Side-chain preferences of a nanobody against a DUF1798 protein

The landmark of this site is a phenylalanine on a target loop, beside a helical face that mixes valines with charged side chains. The target is a DUF1798 domain-containing protein from Bacillales, and the binder is a 122-residue nanobody. Every structure here is predicted, and every verdict on binding is inferred from those predictions, with nothing measured.

Target sequence: MQLIDKTYQLIEECDACLHRFQEMRRLDKEPDFFQEVKPHVDEVHTRIHEWQQQSTNWIKSTYPKNLYVQQIDHAADAMEQFVVQSFFKGTSKKRFIQSIQSAQYTLKLLATKIEEGEDGA

Starting nanobody: QVQLQESGGGLVQAGGSLRLSCTTSGFRGTAYLSSWFRQAPGEEREFVGAIFHGGTEAYYADSVKGRFTISRDNAKNTFYLQMNSLKTEDTAVYYCAAEGPDLSTLERYLYWGQGTQVTVSS

Co-folded model of the target and the binder:
């Protein structure tokens, strides 16, 4: 899977996290840890780490303007955290939404930089 | 090398409390999941509870919910199991476990401590 496709998949996961957070706050029951939470979190963590590695390599080889590895690392750390938080009713709504928006900004910026490089080729 | 070491086990009377500690070393980053398991003689290892890196709340098995609390101190690379209102049925060897990144492999990186005995007398 190409880096651009992985990036769009994570943008979709950011949206899914927001929807899940809203849904969990409406529900009276906690999600099943072994059947729901852990399998999803493990899968997303794997996708984040693969994306992080490929994005870092891409930045180091192409030197895009105004996109740095530190932004990739920050987005990866944020996504690792908020995918978990999306399952819990007790998560602070404001901080959670702000974290998702920040990570989505970085993901969309990376996607834009990749597509600009394709157009320049 | 990732290593986990439990401490704090011992003998306690029913209704009492104990606090177990799991000190970790050798992680390059943070564990994704920190968890506790227990095994009574002749039984299969049983999940007790777990807390994710990004989570503020822990998951617990029904048998310990409301009596046990998991917490962590990232500055000390340590996570805890606070056990209150202990019952004789809580007698077991308690193991800490952690899942975290291995720098060289993408396979499961579940690491275990050696276990600490908890004995609850009536």
């Amino acid at each position: 899977m190409q880096l651009i496709d992985k990036t769009y998949q994570l943008i979709e996961e950011c949206d899914a996290c927001l929807h899940r957070f809203q849904e969990m706050r409406r529900l009276d029951k906690e999600p099943d840890f072994f059947q729901e939470v852990k399998p999803h979190v493990d899968e997303v963590h794997t996708r984040i780490h693969e994306w992080q590695q490929q994005s870092t390599n891409w930045i180091k080889s192409t030197y895009p303007k105004n996109l740095y590895v530190q932004q990739i690392d920050h987005a990866a750390d944020a996504m690792e955290q908020f995918v978990v938080q999306s399952f819990f009713k007790g998560t602070s709504k404001k901080r959670f939404i702000q974290s998702i928006q920040s990570a989505q900004y970085t993901l969309k910026l990376l996607a834009t930089k990749i597509e600009e490089g394709e157009d320049g080729a | 090398q990732v290593q986990l070491q439990e401490s704090g086990g011992g003998l306690v009377q029913a209704g009492g409390s104990l606090r177990l500690s799991c000190t970790t070393s050798g992680f390059r980053g943070t564990a994704y999941l920190s968890s506790w398991f227990r095994q009574a003689p002749g039984e299969e290892r049983e999940f007790v509870g777990a807390i994710f890196h990004g989570g503020t709340e822990a998951y617990y098995a029904d048998s310990v919910k409301g009596r046990f609390t998991i917490s962590r101190d990232n500055a000390k690379n340590t996570f805890y199991l606070q056990m209150n209102s202990l019952k004789t049925e809580d007698t077991a060897v308690y193991y800490c476990a952690a899942e975290g990144p291995d720098l060289s492999t993408l396979e499961r990186y579940l690491y275990w401590g050696q276990g600490t005995q908890v004995t609850v007398s009536s």

Numbering runs sequentially along each chain, with no antibody scheme. That phenylalanine is target Phe33, and at the outset the binder surrounds it with Leu33, Phe47, Ala50, Phe52 and Tyr59. Binder Lys65 and Glu99 form salt bridges with target Glu30 and Lys38, respectively. All mutations are in the binder, and each variant is compared with the incumbent, the best design so far.

1. We begin in CDR2, changing phenylalanine 52 to valine. The ring lies against target Phe33, Val37, Lys38, Val41 and Val84. If this mutation is made, binding is likely to be poorer, so the starting design stays. The variant cannot be placed reliably on the target; presumably valine is too short to cover this largely hydrophobic patch.

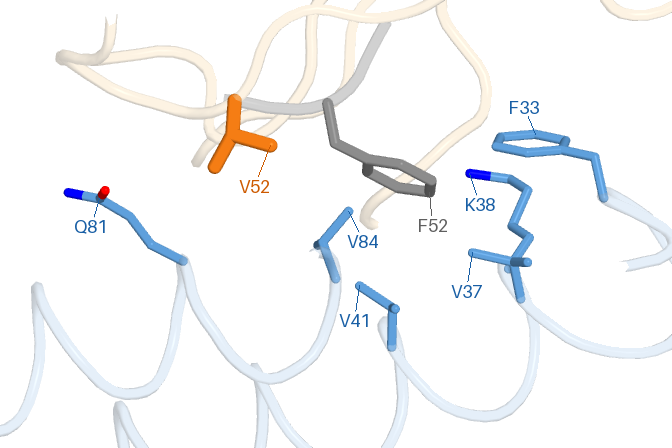
Phenylalanine 52 to valine, with the old side chain gray, the new one orange, and target residues including Phe33, Val41 and Val84 blue. In every panel, a dashed line is a polar contact in that particular model; some don't hold up in repeat predictions, and the text doesn't count them.

2. Mutating phenylalanine 52 to glutamine puts a polar side chain at the same patch. The model output is impaired binding, and phenylalanine is kept. No dependable pose emerges, but a flexible amide, costly to strip of water, is probably a poor substitute for a ring among valines.

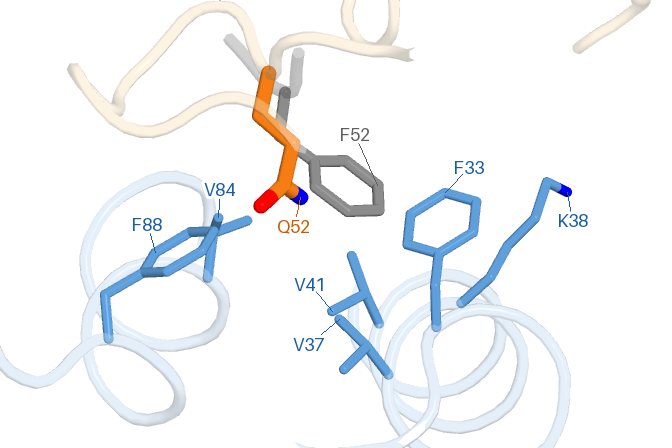
Phenylalanine 52 to glutamine, laid onto the earlier design's pose, with target Phe33, Val37, Val41 and Val84.

3. Further along CDR2, we change glutamate 57 to valine, where the glutamate rests on target Phe88. In the predictions this appears to compromise binding, and it is dropped. The variant's placement is uncertain, so I can only suggest that the position prefers a polar side chain to a branched, greasy one, despite its aromatic neighbor.

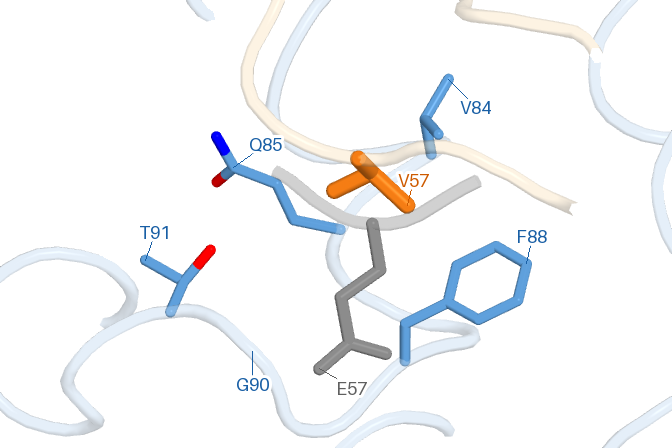
Glutamate 57 to valine, with target Gln85, Phe88 and Thr91.

4. This variant combines leucine 33 to glutamate, alanine 50 to leucine and glycine 54 to tyrosine. The CDR1 leucine touches target Phe33 and Lys38, the alanine also meets Phe33, and the glycine grazes target Gln81 and Val84. Predicted affinity is diminished versus the incumbent, and none is kept. There is no trustworthy complex to inspect. Charge or crowding beside target Phe33 could be responsible, but no single mutation can be blamed.

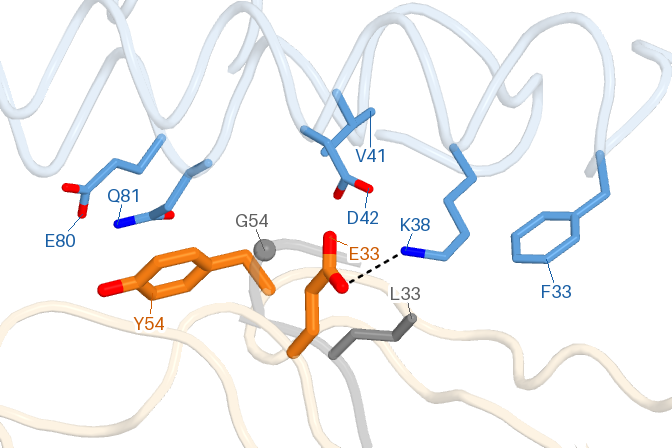
Leucine 33 to glutamate and glycine 54 to tyrosine, with target Phe33, Lys38, Glu80 and Gln81.

5. In CDR3, leucine 103 to arginine replaces a residue with no persistent target contact. With this change, binding is expected to be better, and the variant becomes the incumbent. The arginine finds no regular partner either. Elsewhere, binder Tyr32 now packs against target Asp42 and hydrogen-bonds to its side chain and backbone, while binder Phe52 loses target Val37. The benefit may be indirect, through a shift in how the loops sit.

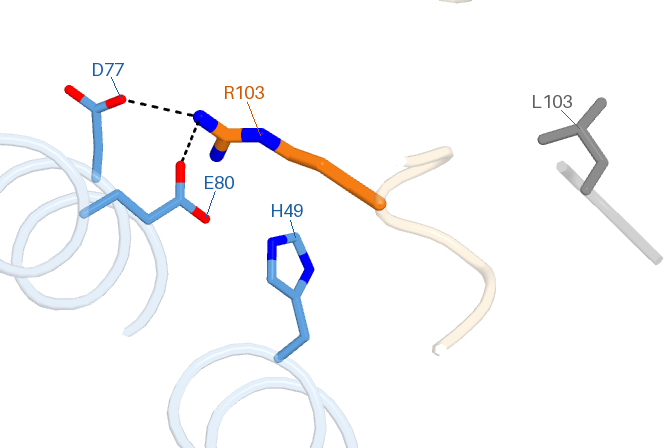
Leucine 103 to arginine, with the old binder laid onto the new pose, beside target His49, Asp77 and Glu80.

6. Phenylalanine 52 to proline removes a ring that now contacts target Phe33, Lys38, Val41 and Val84. The model returns severely impaired binding, and the incumbent stands. No convincing arrangement is found. Proline probably costs both the aromatic surface and the local backbone geometry, since it restricts rotation and has no amide hydrogen.

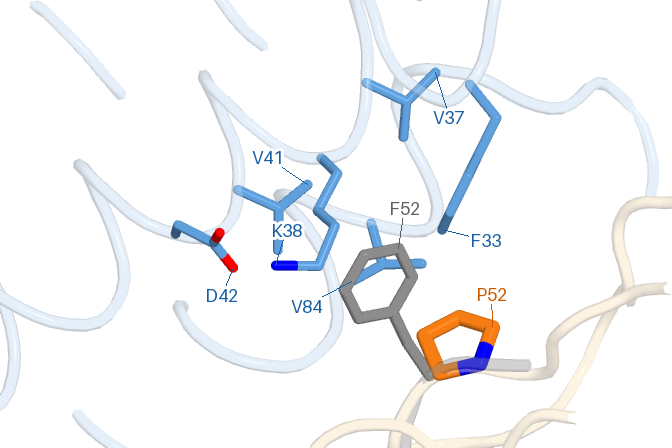
Phenylalanine 52 to proline, superposed on the earlier design's pose, with target Phe33, Lys38, Val41 and Val84.

7. Here glycine 54 to lysine, glycine 55 to valine and proline 101 to phenylalanine come together. The old residues only brush the target: Gly54 at Gln81, Val84 and Gln85, Gly55 at Val84, and Pro101 at His45. Computationally, the set appears to boost binding, and all three are carried forward. Lys54 forms salt bridges with target Asp77 and Glu80 and lies along Glu80 and Gln81. Val55 settles against target Gln81, Val84 and Gln85, and Phe101 against target His49. Binder Phe52 trades target Lys38 for Val37, and binder Tyr32 loses its packing and backbone hydrogen bond with target Asp42. Complementing an acidic patch and filling loose space plausibly outweigh those losses, though the credit cannot be divided.

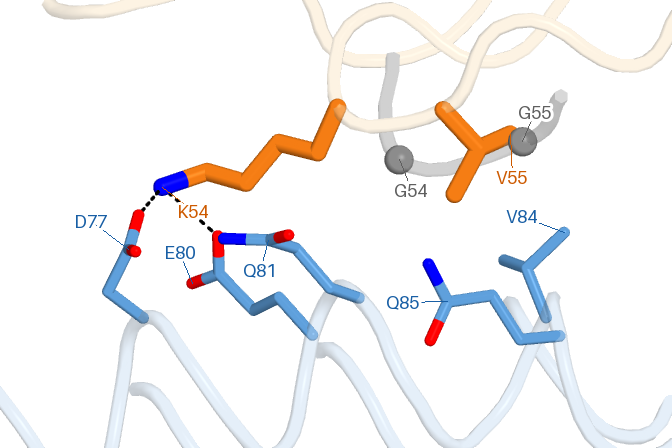
Glycine 54 to lysine and glycine 55 to valine, with target Asp77, Glu80, Gln81, Val84 and Gln85.

8. Tyrosine 59 to asparagine alters a CDR2 ring that meets target Phe33, Val37 and Phe88. Modelled affinity falls below the incumbent's, so tyrosine stays. Asparagine still touches both phenylalanines but loses the valine, suggesting that a small amide fills this hydrophobic corner less well.

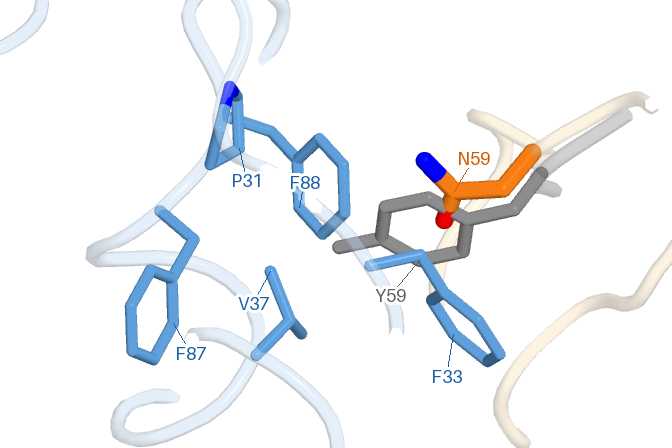
Tyrosine 59 to asparagine, with target Phe33, Val37 and Phe88.

9. Next is phenylalanine 52 to methionine, with the ring currently against target Phe33, Val37, Val41 and Val84. If this swap is made, binding is likely to be far poorer, and it is not kept. Methionine reaches the same residues, but binder Phe47 loses target Phe33 and binder Tyr59 loses target Val37, even as binder Arg103 gains a salt bridge to target Glu80. My reading is that the rigid ring supports the surrounding packing in a way that hydrophobicity alone cannot.

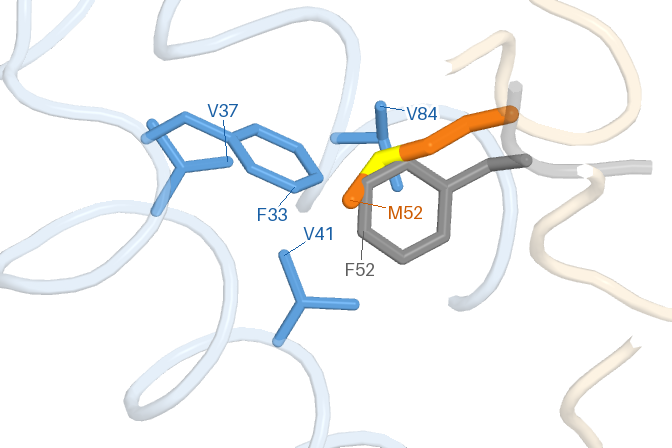
Phenylalanine 52 to methionine, with target Phe33, Val37, Val41 and Val84.

10. Glutamate 57 to aspartate shortens the side chain lying on target Phe88. The model gives essentially unaltered binding, and the incumbent remains. Aspartate only skims that ring, so close packing here seems to contribute little.

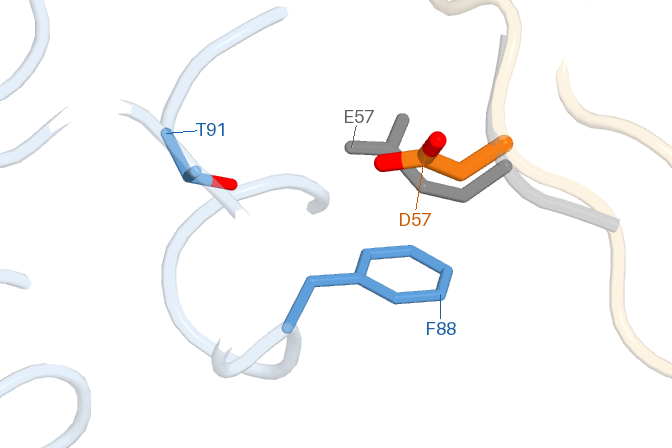
Glutamate 57 to aspartate, with target Phe88 and Thr91.

11. In CDR3, we change arginine 108 to histidine. The arginine packs against target Asp42 and hydrogen-bonds to its backbone and to target Thr46. By the calculation, this appears to weaken binding, and arginine is retained. Histidine makes no lasting contact, probably because it lacks the reach and hydrogen-bonding capacity of arginine.

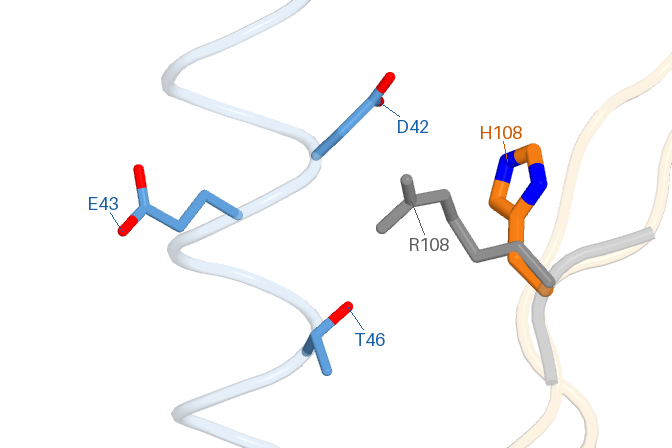
Arginine 108 to histidine, with target Asp42, Glu43 and Thr46.

12. Glutamate 57 to asparagine removes the charge from the residue touching target Phe88. Predicted affinity is retained at about the same level, leaving the incumbent in place. Asparagine keeps that contact, which suggests the negative charge is dispensable if the side chain stays polar.

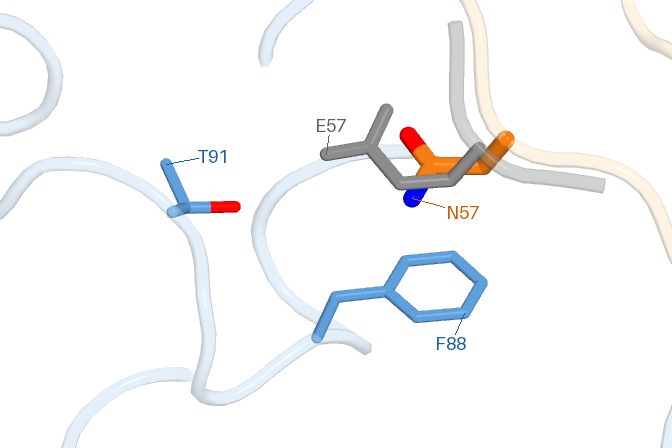
Glutamate 57 to asparagine, with target Phe88 and Thr91.

13. Histidine 53 to glycine deletes a CDR2 side chain that has no consistent contact with the target. With this mutation, binding is expected to be far better, and we have a new incumbent. Glycine has no steady partner either. However, binder Tyr32 recovers its packing and backbone hydrogen bond with target Asp42, and binder framework residue Phe37 meets target Phe34, while binder Phe52 loses target Val37. Glycine may let the loop relax and the nanobody seat differently; local contacts do not explain so large a gain.

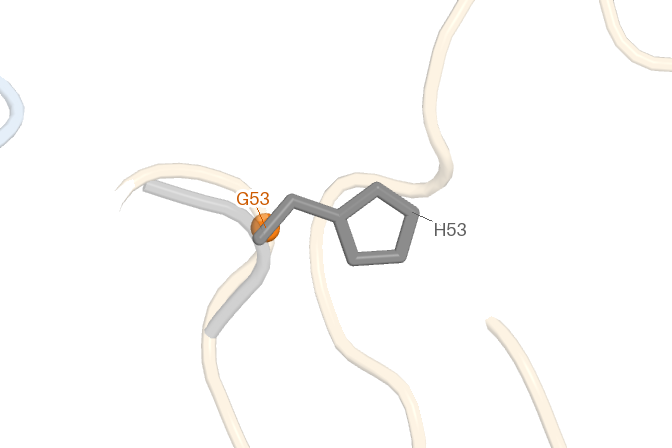
Histidine 53 to glycine, with no target residue near enough to draw.

14. On this background we repeat glutamate 57 to asparagine, the glutamate still leaning on target Phe88. The model output is roughly unchanged binding, so glutamate stays. Asparagine preserves the contact, again implying that a neutral polar residue serves about as well.

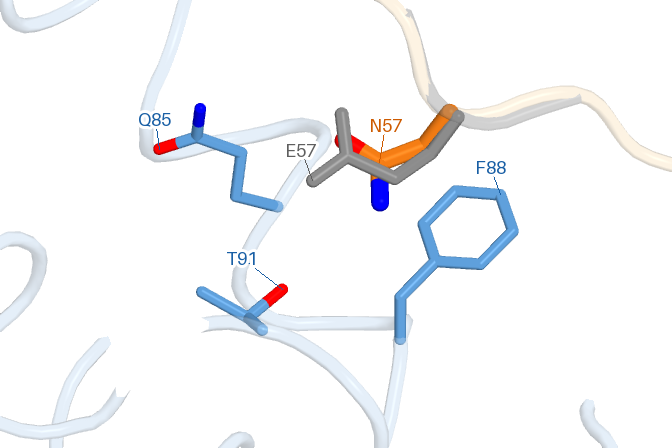
Glutamate 57 to asparagine, with target Gln85, Phe88 and Thr91.

15. We also revisit phenylalanine 52 to proline, where the ring now covers target Phe33, Val41 and Val84. In the predictions it appears to compromise binding severely, and it is discarded. The complex has no well-defined pose. Whatever freedom the adjacent glycine provides, it apparently cannot make up for replacing the ring with proline.

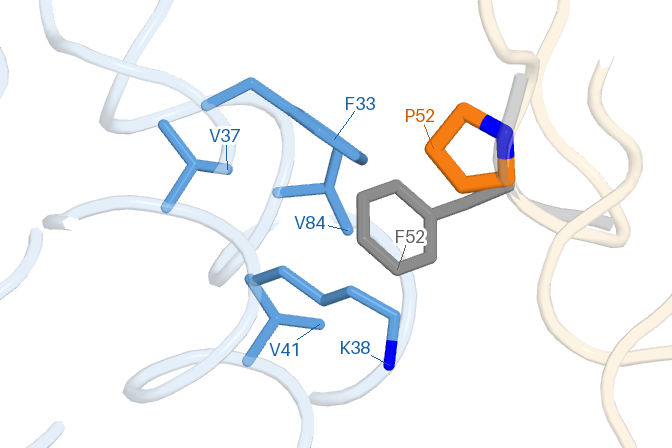
Phenylalanine 52 to proline, laid onto the earlier design's pose, with target Phe33, Val41 and Val84.

16. This variant joins alanine 58 to tyrosine, tyrosine 59 to phenylalanine and arginine 108 to asparagine. The alanine grazes target Phe88, and Tyr59 contacts target Phe33, Val37 and Phe88. The arginine holds target Asp42 by packing, a salt bridge and a backbone hydrogen bond, and also hydrogen-bonds to target His45 and Thr46. Computed affinity is diminished, and the incumbent stands. Tyr58 finds no stable contact, Phe59 keeps the old partners and adds target Val84, and Asn108 hardly reaches target Asp42. Binder Val55 also loses target Gln85. I suspect the lost arginine network, given variant 11, but these mutations are not separated.

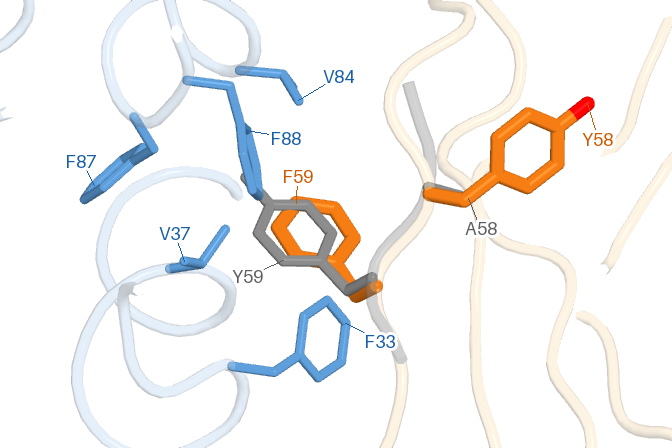
Tyrosine 59 to phenylalanine and alanine 58 to tyrosine, with target Phe33, Val37, Val84 and Phe88.

17. Tyrosine 109 to threonine changes a CDR3 residue with no sustained target contact. If it is made, binding is likely to be far poorer, so tyrosine stays. Threonine does not engage the target either, and the contacts offer no explanation. The ring may brace CDR3 from within the nanobody.

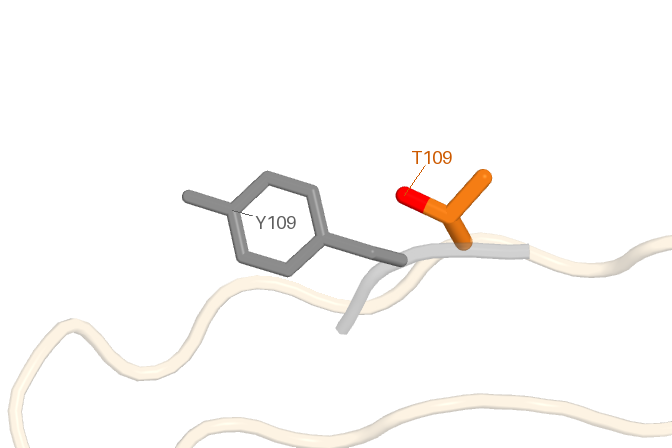
Tyrosine 109 to threonine, with no target residue near enough to draw.

The best design overall is variant 13, predicted to bind far better than the start. It carries histidine 53 to glycine, glycine 54 to lysine, glycine 55 to valine, proline 101 to phenylalanine and leucine 103 to arginine.

Final nanobody: QVQLQESGGGLVQAGGSLRLSCTTSGFRGTAYLSSWFRQAPGEEREFVGAIFGKVTEAYYADSVKGRFTISRDNAKNTFYLQMNSLKTEDTAVYYCAAEGFDRSTLERYLYWGQGTQVTVSS

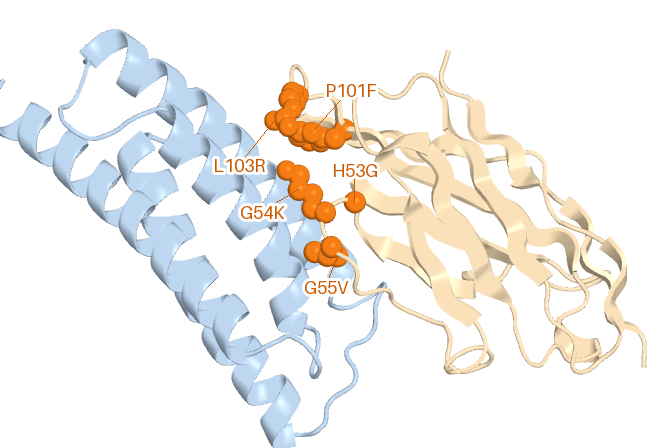
The whole final complex, with the target pale blue, the binder pale orange, and side chains that differ from the start as orange spheres.

For this target, the predictions favor an aromatic core: binder Phe52 over target Phe33, Val41 and Val84, and a ring at binder position 59 against target Phe33, Val37 and Phe88. Binder Leu33, Phe37, Phe47 and Ala50 complete the nonpolar surface around target Phe33 and Phe34. Beyond that core, they favor long, positive side chains facing the acids, with binder Arg108 joining Tyr32 at target Asp42, and binder Lys54 at target Asp77 and Glu80. That lysine is supported only as part of a set with Val55 and Phe101, which add hydrophobic packing on the target helices.

They also favor residues whose role looks indirect: glycine at binder position 53, tyrosine at 109, and arginine at 103, which hydrogen-bonds to target His49 in the final model. Binder position 57 accepts glutamate, aspartate or asparagine. What the predictions advise against is valine at 57, a small amide at 59, a shorter side chain at 108, threonine at 109, and giving up the aromatic ring at 52.